Q: The target is an NlpC/P60 family protein from Micrococcales, possibly a single domain of it: MVAPPNGNVVQTAIAFARSQLGKPYVLGGAGPNTWDCSGLTMKAYAYAGVYIGAHSVNDQYYTARNKGQLVSYGAKQAGDLIFWGSGPGDFYHVGIYIGNGQMIAAPTEGDVVKVQSVWGSPWSQVARPSA

The starting antibody Fv, numbered sequentially along each of its heavy (HC) and light (LC) chains, is: VH: QVQLVQSGAEVKKPGSSVKVSCKASGYTYTSYQIHWVRQAPGQGLEWIGYIIPRNGYTEYNQKFKDKATITADESTNTAYMELSSLRSEDTAVYYCAREGLALEYWGQGTLVTVSS VL: DIQMTQSPSTLSASVGDRVTITCSASSSVPFVHWYQQKPGKAPKLLIYTTSKLQSGVPARFSGSGSGTEFTLTISSLQPDDFATYYCHQDVSSPLTFGQGTKVEVK

The two are predicted to dock like this:
């Protein structure tokens, strides 16, 4: 049974991610000036005092699995990490869910950190690092 | 096991240049950062800049933007830092370090001595 | 630039002492990292994100703080702990280190 999210951790991580809006995506970016998807999630949660895994989408998934923090996608809440890919070992993208079908993510080369609708077919589980 | 191995010590004359290498091994992430940090004799640590070897992206401490040029060769997992127009105050140990959440892995350091 | 200022610059201590080193940031930062450096050696990461011990670091090391004030504590100093300690912020460019605190034998 996954613990409920910690609202202070969630608010802090999301606030950090919002403060990075408009900064360019660069593959390998981990701040302070440029970001990639897993660099943004890693540092946003580090700002909130929570280690979520290394600068790797798959490692962040595995870290959550090992901590018992995976939740069904249908039960996602603000602060949860949403994954894209064909399964463990093949994830290629991660974003921070902020509610109402929206997330903050560093999406891809040529783009910026932004608020956007959750798109496509995300993985069937989300990670809840604040639990 | 991640290791960073740097090139050997250099003794240079003022006005010349030097290129220090940093070879990374033992790690599978493809999009990591290599940072360069200097330490003048008896002094603290100063950040110079970093490179992302996968794509050549760099950022510099403004203090060093006209002194240091950071490059990389992804095919050999080697980052380089070239120091130009050397002066005696450039005498220091130069470290490379690999960024994860923090600077988790460090090279052994390369002493560059600039003397007439 | 965010300046990191450590106190004290030098600290004389004996094996078994509790050692406390402080780090002040000129602007609020969400966390700092701490490094240990012995003469002739590269720095070694001890603590990341203020309070998390890096793998292989003995439990006698701890970190705390928030905002502009951060502390590294060694609960019972061991012979291996005589070294220079640096705090570091990587949340604002340029990345900066404290000036260092040398812990030396009394």
């Amino acid at each position: 049974m996954v613990a409920p999210p910690n609202g202070n951790v969630v608010q802090t991580a999301i606030a950090f991610a919002r403060s990075q809006l408009g900064k360019p995506y660069v593959l390998g970016g981990a701040g302070p000036n440029t970001w990639d998807c897993s660099g943004l999630t890693m540092k946003a949660y580090a700002y909130a005092g929570v280690y979520i895994g290394a600068h790797s989408v798959n490692d962040q998934y595995y870290t959550a699995r090992n901590k018992g923090q995976l939740v069904s996608y249908g039960a996602k809440q603000a602060g949860d990490l949403i994954f894209w890919g064909s399964g463990p070992g093949d994830f290629y993208h991660v974003g921070i869910y902020i509610g109402n079908g929206q997330m903050i993510a560093a999406p891809t080369e040529g783009d910026v950190v932004k608020v956007q609708s959750v798109w496509g077919s995300p993985w069937s589980q989300v990670a809840r690092p604040s639990a | 096991q991640v290791q960073l191995v740097q090139s050997g010590a250099e003794v240079k004359k003022p006005g010349s240049s030097v290129k220090v290498s940093c070879k990374a091994s033992g790690y599978t992430y493809t999009s990591y950062q290599i940072h360069w940090v200097r330490q003048a004799p008896g002094q603290g640590l100063e950040w110079i800049g970093y490179i992302i070897p996968r794509n050549g992206y760099t950022e510099y401490n403004q203090k060093f933007k006209d002194k240091a040029t950071i490059t990389a060769d992804e095919s050999t997992n080697t980052a380089y830092m070239e120091l130009s127009s050397l002066r005696s105050e450039d005498t220091a140990v130069y470290y490379c370090a690999r960024e994860g959440l923090a600077l988790e892995y460090w090279g052994q350091g390369t002493l560059v001595t600039v003397s007439s | 630039d965010i300046q990191m200022t450590q106190s004290p610059s030098t600290l004389s201590a004996s094996v078994g002492d509790r050692v406390t080193i402080t780090c002040s940031a000129s602007s609020s930062v969400p966390f700092v990292h701490w490094y240990q450096q012995k003469p002739g050696k590269a720095p070694k990461l001890l603590i990341y994100t203020t309070s998390k011990l890096q793998s292989g670091v003995p439990a006698r090391f701890s970190g705390s703080g928030s905002g502009t004030e951060f502390t590294l504590t060694i609960s019972s100093l061991q012979p291996d702990d005589f070294a220079t300690y640096y705090c570091h912020q990587d949340v604002s460019s340029p990345l900066t280190f404290g000036q260092g605190t040398k812990v030396e034998v009394k």

A: All structures and binding effects here are computational predictions, with no experimental measurements behind them.

Q: How does LC D90L look for binding?

A: Poor; predicted binding deteriorates sharply. LC Asp90, in CDR-L3, forms a salt bridge with the target's Lys43, and the mutant has no reliable pose. Leucine cannot pair with that positive charge, which probably explains the loss.

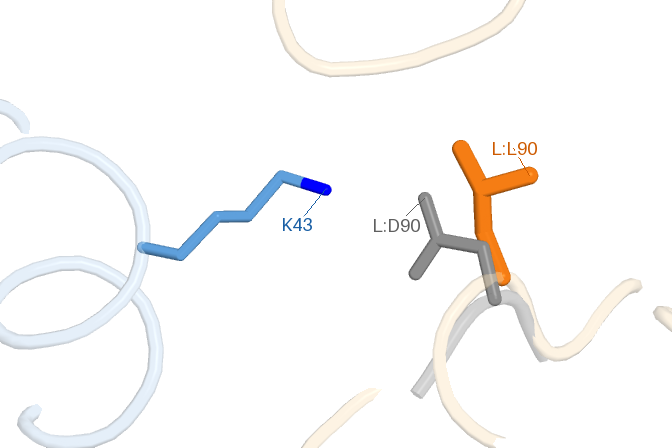
LC D90L is overlaid on the earlier pose near Lys43, with the old side chain gray, the new one orange and target residues blue. Each close-up shows one of several predicted models, with close polar atoms joined by dashes; only those that persist from model to model count as bonds in the text.

Q: Does HC Y29F + HC Q33Y + LC P30L undermine what the parent sequence does well?

A: Yes, severely, by prediction. In the parent, HC Tyr29 rests against the target's Ala54 and Ser56, HC Gln33 hydrogen-bonds to its Gly28 backbone, and LC Pro30 meets its Tyr47. The mutant cannot be placed confidently, and no single replacement can be blamed.

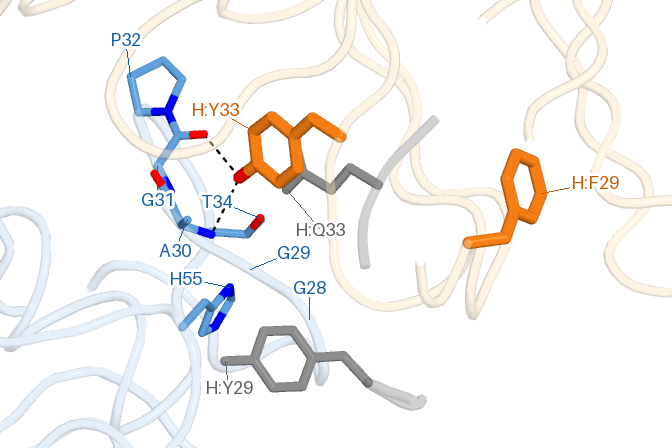
HC Q33Y and HC Y29F are shown with target residues Gly28 to Pro32, Thr34 and His55.

Q: Does LC P30W make the binder stick better?

A: Yes, it is predicted to improve binding. In CDR-L1, proline reaches only the target's Tyr47, whereas tryptophan also covers Phe16 and Ser19. Its broad ring seems to suit this aromatic, helical surface, despite small contact losses elsewhere. This mutant becomes the parent sequence.

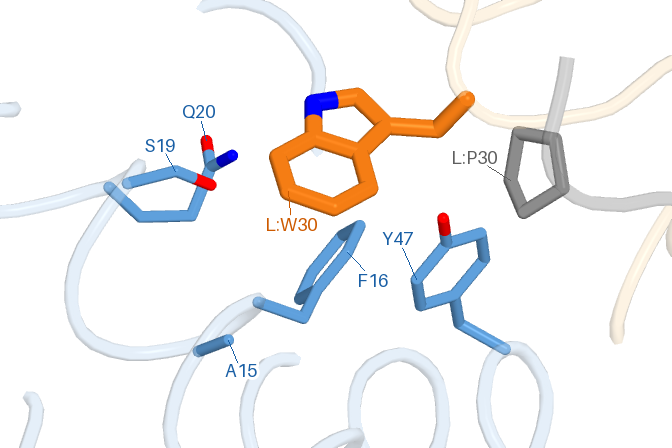
LC P30W is shown with the target's Ala15, Phe16, Ser19 and Tyr47.

Q: Summarise the binding consequence of HC E99R + LC T49N + LC V91I.

A: Greatly reduced binding is predicted. In CDR-H3, Arg99 gains hydrogen bonds to the target's Ala30 and Gly31 backbone, but puts a positive charge near its Lys43, which glutamate only grazed. LC Asn49 keeps threonine's hydrogen bond to the target's Ala46 backbone but loses the packing, and LC position 91 stays peripheral. HC Tyr29 and HC Gln33 also lose their contacts. Charge repulsion is plausible, though not isolated.

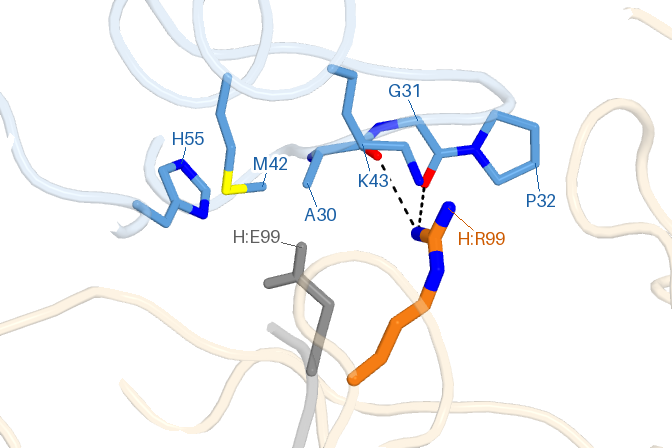
HC E99R is shown with the target's Ala30, Gly31 and Lys43.

Q: Does HC Y29F + HC N55T + LC Y48E leave the target bound more firmly?

A: No, far less firmly in the prediction, and no dependable pose emerges. The replacements remove the HC Tyr29 hydroxyl, the HC Asn55 amide that hydrogen-bonds to the target's Leu27 backbone, and an LC framework ring that brushes its Tyr51. Their effects cannot be separated.

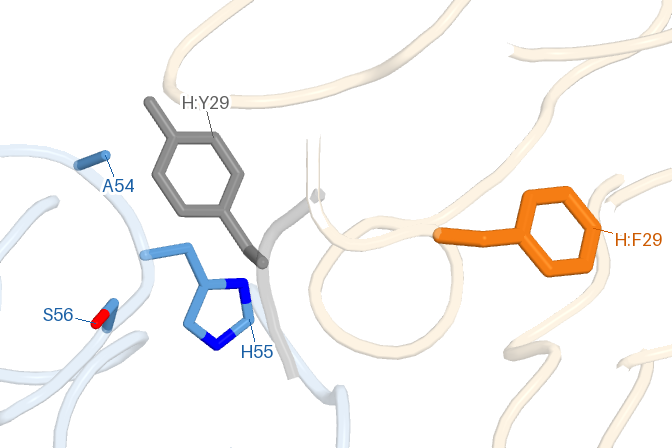
HC Y29F is overlaid on the earlier pose beside the target's Ala54, His55 and Ser56.

Q: How does LC W30I look for binding?

A: Poor; modelled binding deteriorates. Isoleucine still touches the target's Phe16 and Tyr47 but no longer Ser19, and HC Tyr29 slips off the target's Ala54. Hydrophobicity alone seems insufficient without tryptophan's breadth.

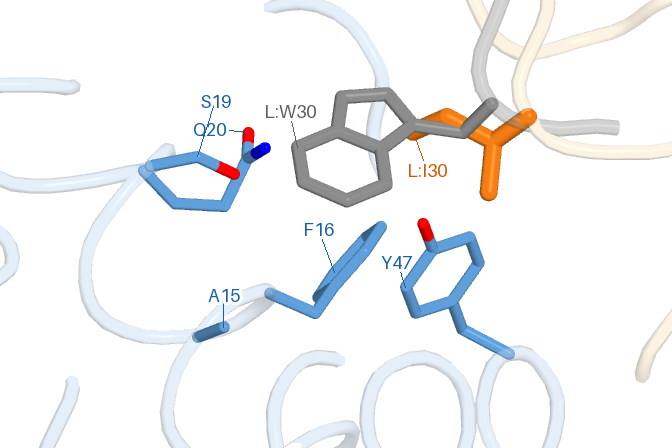
LC W30I is shown with the target's Phe16, Ser19 and Tyr47.

Q: Does HC Y57G + HC L101E + LC V91L undermine the parent sequence?

A: Yes, predicted binding falls steeply, leaving no trustworthy pose. Glycine removes the HC ring lying on the target's Val26. Glutamate puts a charge where HC Leu101 nestles among the target's Met42, Ala46 and Tyr51. Either could be costly, and the change at the marginal LC Val91 cannot be excluded.

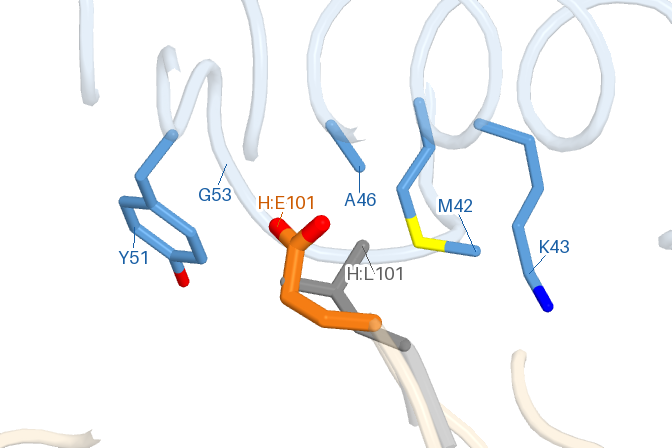
HC L101E is shown with the target's Met42, Lys43, Ala46 and Tyr51.

Q: Does HC Y57I make the binder stick better?

A: No, it is expected to make binding worse. Isoleucine keeps this CDR-H2 contact with the target's Val26, but HC Tyr29 loses the target's Ala54 and Ser56, and HC Glu59 stops packing against its Asn33. Tyrosine's particular shape may help seat the heavy chain.

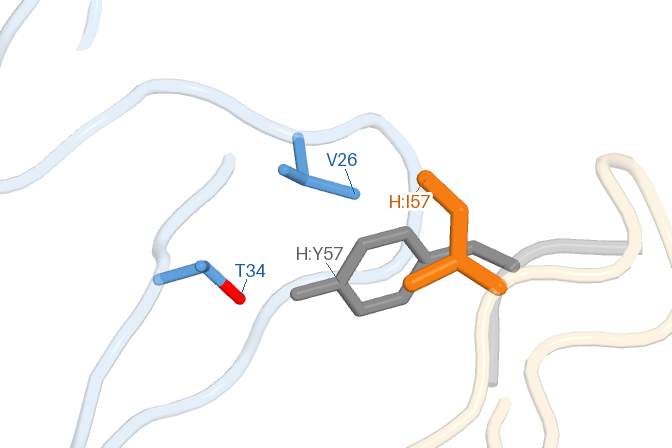
HC Y57I is shown with the target's Val26 and Thr34.

Q: Summarise the binding consequence of HC Q33W.

A: Much weaker binding is predicted, with no convincing pose. Glutamine in CDR-H1 hydrogen-bonds to the target's Gly28 backbone. A bulky, rigid tryptophan probably cannot reproduce that bond so close to the glycine-rich loop.

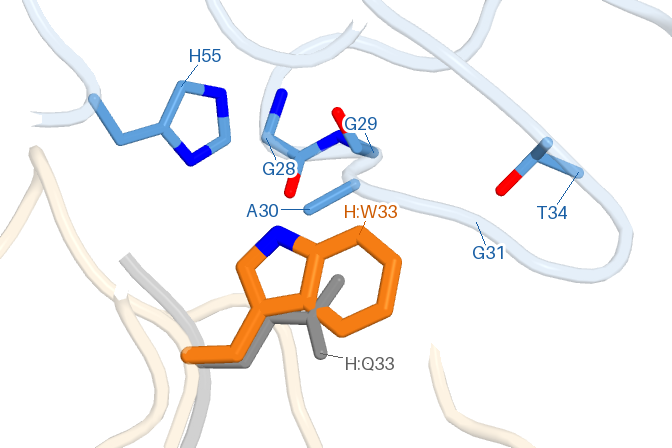
HC Q33W is overlaid on the earlier pose beside target residues Gly28 to Gly31, Thr34 and His55.

Q: Does LC T49Y leave the target bound more firmly?

A: Yes, more firmly, by prediction. This CDR-L2 position gives up its hydrogen bond to the target's Ala46 backbone but now lies across both Ala46 and Tyr47. LC Trp30 also reaches the target's Ala15, while HC Ser31 and HC Tyr57 pick up its His55 and Thr34, respectively. Wider packing apparently outweighs the lost bond. This becomes the parent sequence.

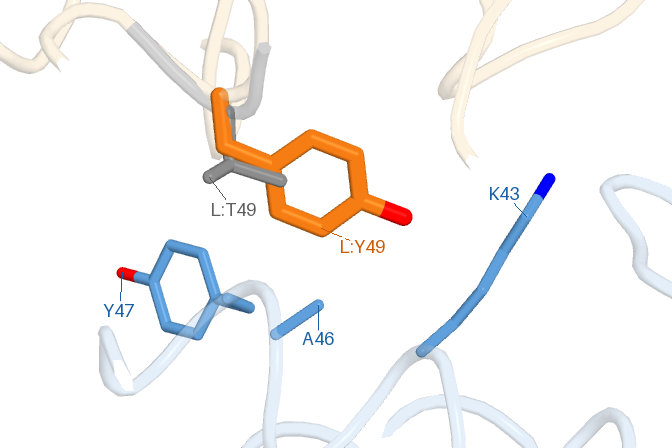
LC T49Y is shown with the target's Lys43, Ala46 and Tyr47.

Q: How does HC Y57W look for binding?

A: Very poor; computed binding deteriorates greatly. Tryptophan touches the target's Val26 and Thr34 just as tyrosine does, and only the HC Ser31 contact with the target's His55 disappears. The contacts do not explain so large a drop.

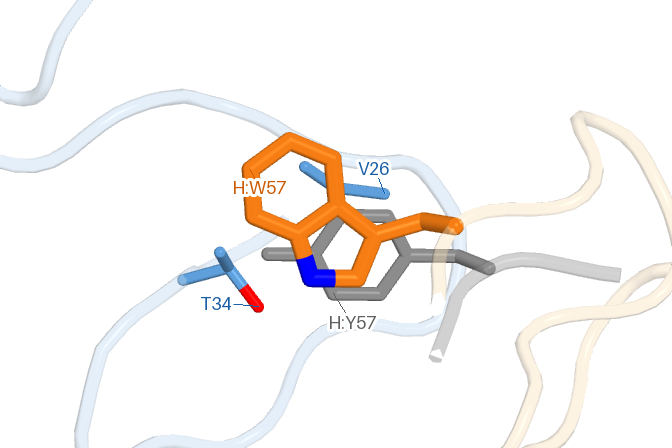
HC Y57W is shown with the target's Val26 and Thr34.

Q: Does LC F31Y + LC Y48W + LC V91F undermine the parent sequence?

A: No, it builds on it, with better predicted binding. LC Trp48 reaches the target's Ala46, where tyrosine had no lasting contact. LC Tyr31 keeps the target's Tyr47 but releases Phe16, and LC Phe91 only skims its Pro32. LC Tyr49 gains the target's Lys43, and HC Leu101 trades its Ala46 for Tyr51. Fuller coverage of this helix may help, but the credit is shared, and all three replacements enter the parent sequence.

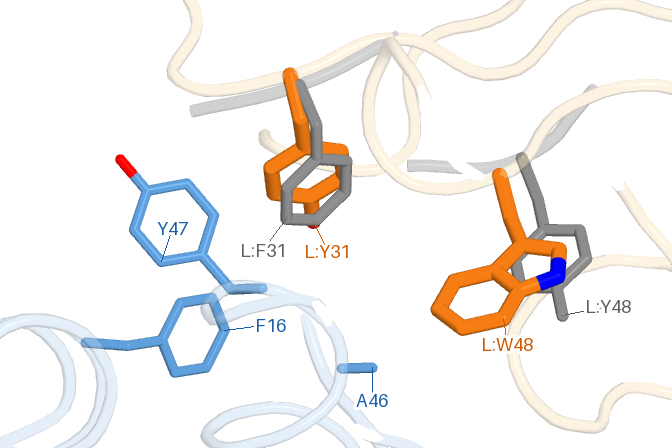
LC F31Y and LC Y48W are shown with the target's Phe16, Ala46 and Tyr47.

Q: Does HC L101M make the binder stick better?

A: No, predicted binding stays roughly where it was. Methionine meets the target's Met42 and Tyr51 as leucine does, suggesting that either medium-sized hydrophobic side chain fits. The parent sequence keeps leucine.

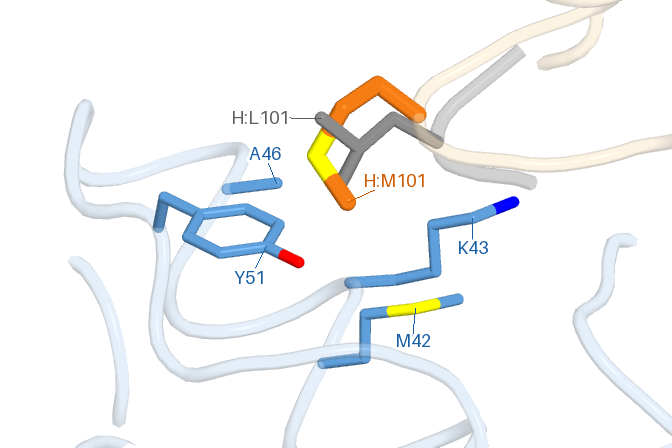
HC L101M is shown with the target's Met42, Lys43, Ala46 and Tyr51.

Q: Summarise the binding consequence of HC Q33D + LC W30L + LC W48Y.

A: Sharply reduced binding is predicted, and the pose shifts. The shorter HC Asp33 loses the hydrogen bond to the target's Gly28. LC Leu30 gives up the target's Ala15 and Ser19, though its backbone bonds to Tyr47, and LC Tyr48 leaves the target's Ala46. New contacts from LC Tyr31 and LC Phe91 evidently do not compensate, as the heavy chain also loses packing against the target's Leu27, Gly28 and Met42. No replacement is isolated here.

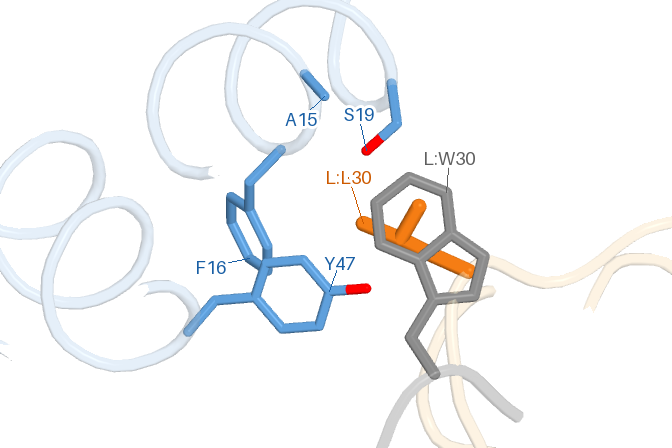
LC W30L is shown with the target's Ala15, Phe16, Ser19 and Tyr47.

Q: Does LC Y49H leave the target bound more firmly?

A: No, much less firmly, according to the prediction. Histidine hydrogen-bonds to the backbone of the target's Ala46 and Tyr47, but packs only against Ala46, whereas tyrosine spans Lys43, Ala46 and Tyr47. As with threonine, backbone bonding seems a poor substitute for broad packing.

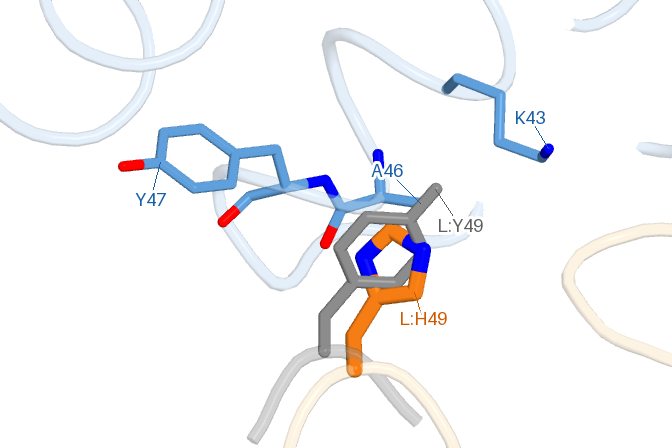
LC Y49H is shown with the target's Lys43, Ala46 and Tyr47.

Q: How does LC W30L alone look for binding?

A: Very poor; expected binding deteriorates steeply. Leucine retains the target's Phe16 and Tyr47 but loses Ala15 and Ser19. LC Tyr49 and LC Lys52 also let go of the target's Lys43 and Gly49, respectively, although HC Leu101 regains its Ala46. Like proline and isoleucine, leucine appears too small to span this surface.

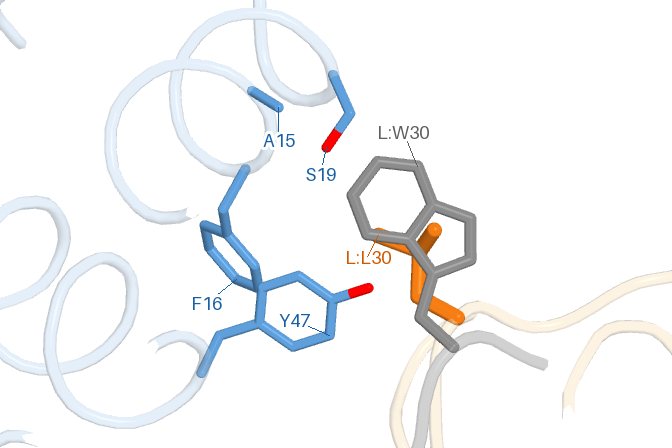
LC W30L is shown beside the target's Ala15, Phe16, Ser19 and Tyr47.

Q: Which design comes out best overall?

A: The one carrying LC P30W + LC F31Y + LC Y48W + LC T49Y + LC V91F, with the heavy chain unchanged. It has a confidently modelled interface and far better predicted binding than the start.

Its sequence is: VH: QVQLVQSGAEVKKPGSSVKVSCKASGYTYTSYQIHWVRQAPGQGLEWIGYIIPRNGYTEYNQKFKDKATITADESTNTAYMELSSLRSEDTAVYYCAREGLALEYWGQGTLVTVSS VL: DIQMTQSPSTLSASVGDRVTITCSASSSVWYVHWYQQKPGKAPKLLIWYTSKLQSGVPARFSGSGSGTEFTLTISSLQPDDFATYYCHQDFSSPLTFGQGTKVEVK

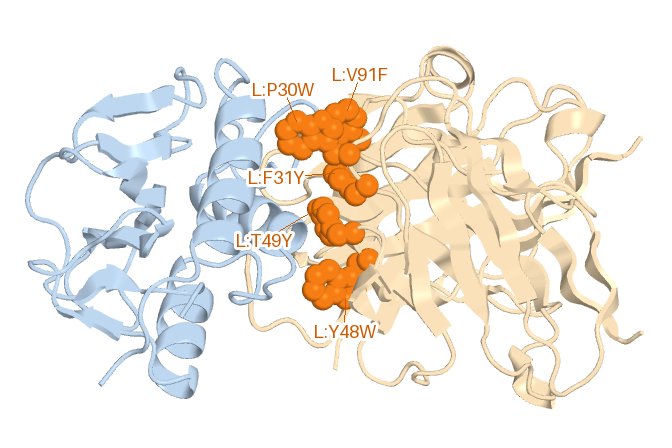
The final complex shows the target in pale blue, the binder in pale orange and side chains that differ from the start as orange spheres.

Q: What does this target want from a binder?

A: The predictions favor large aromatics against the target's helices: LC Trp30 across Ala15, Phe16, Ser19 and Tyr47, and LC Tyr49 across Lys43, Ala46 and Tyr47. LC Tyr31, Trp48 and Phe91 are supported only as a group. HC position 101 accepts leucine or methionine against the target's Met42 and Tyr51.

Near the target's Lys43, they favor acidic residues. LC Asp90 forms the salt bridge at the start, and HC Glu99 does so in the final design.

Along the target's loops, they favor the existing heavy-chain fit. HC Gln33 and Asn55 hydrogen-bond to the target's Gly28 and Leu27 backbone, respectively, and HC Glu59 to its Asn33. HC Tyr57 covers the target's Val26, and HC Tyr29 its Ala54 and Ser56. Several of these positions are never varied alone, so their individual weight is uncertain.

The predictions argue against smaller side chains at LC positions 30 and 49, leucine at LC 90, tryptophan at HC 33, and isoleucine or tryptophan at HC 57. Less certainly, they also disfavor positive charge beside the target's Lys43.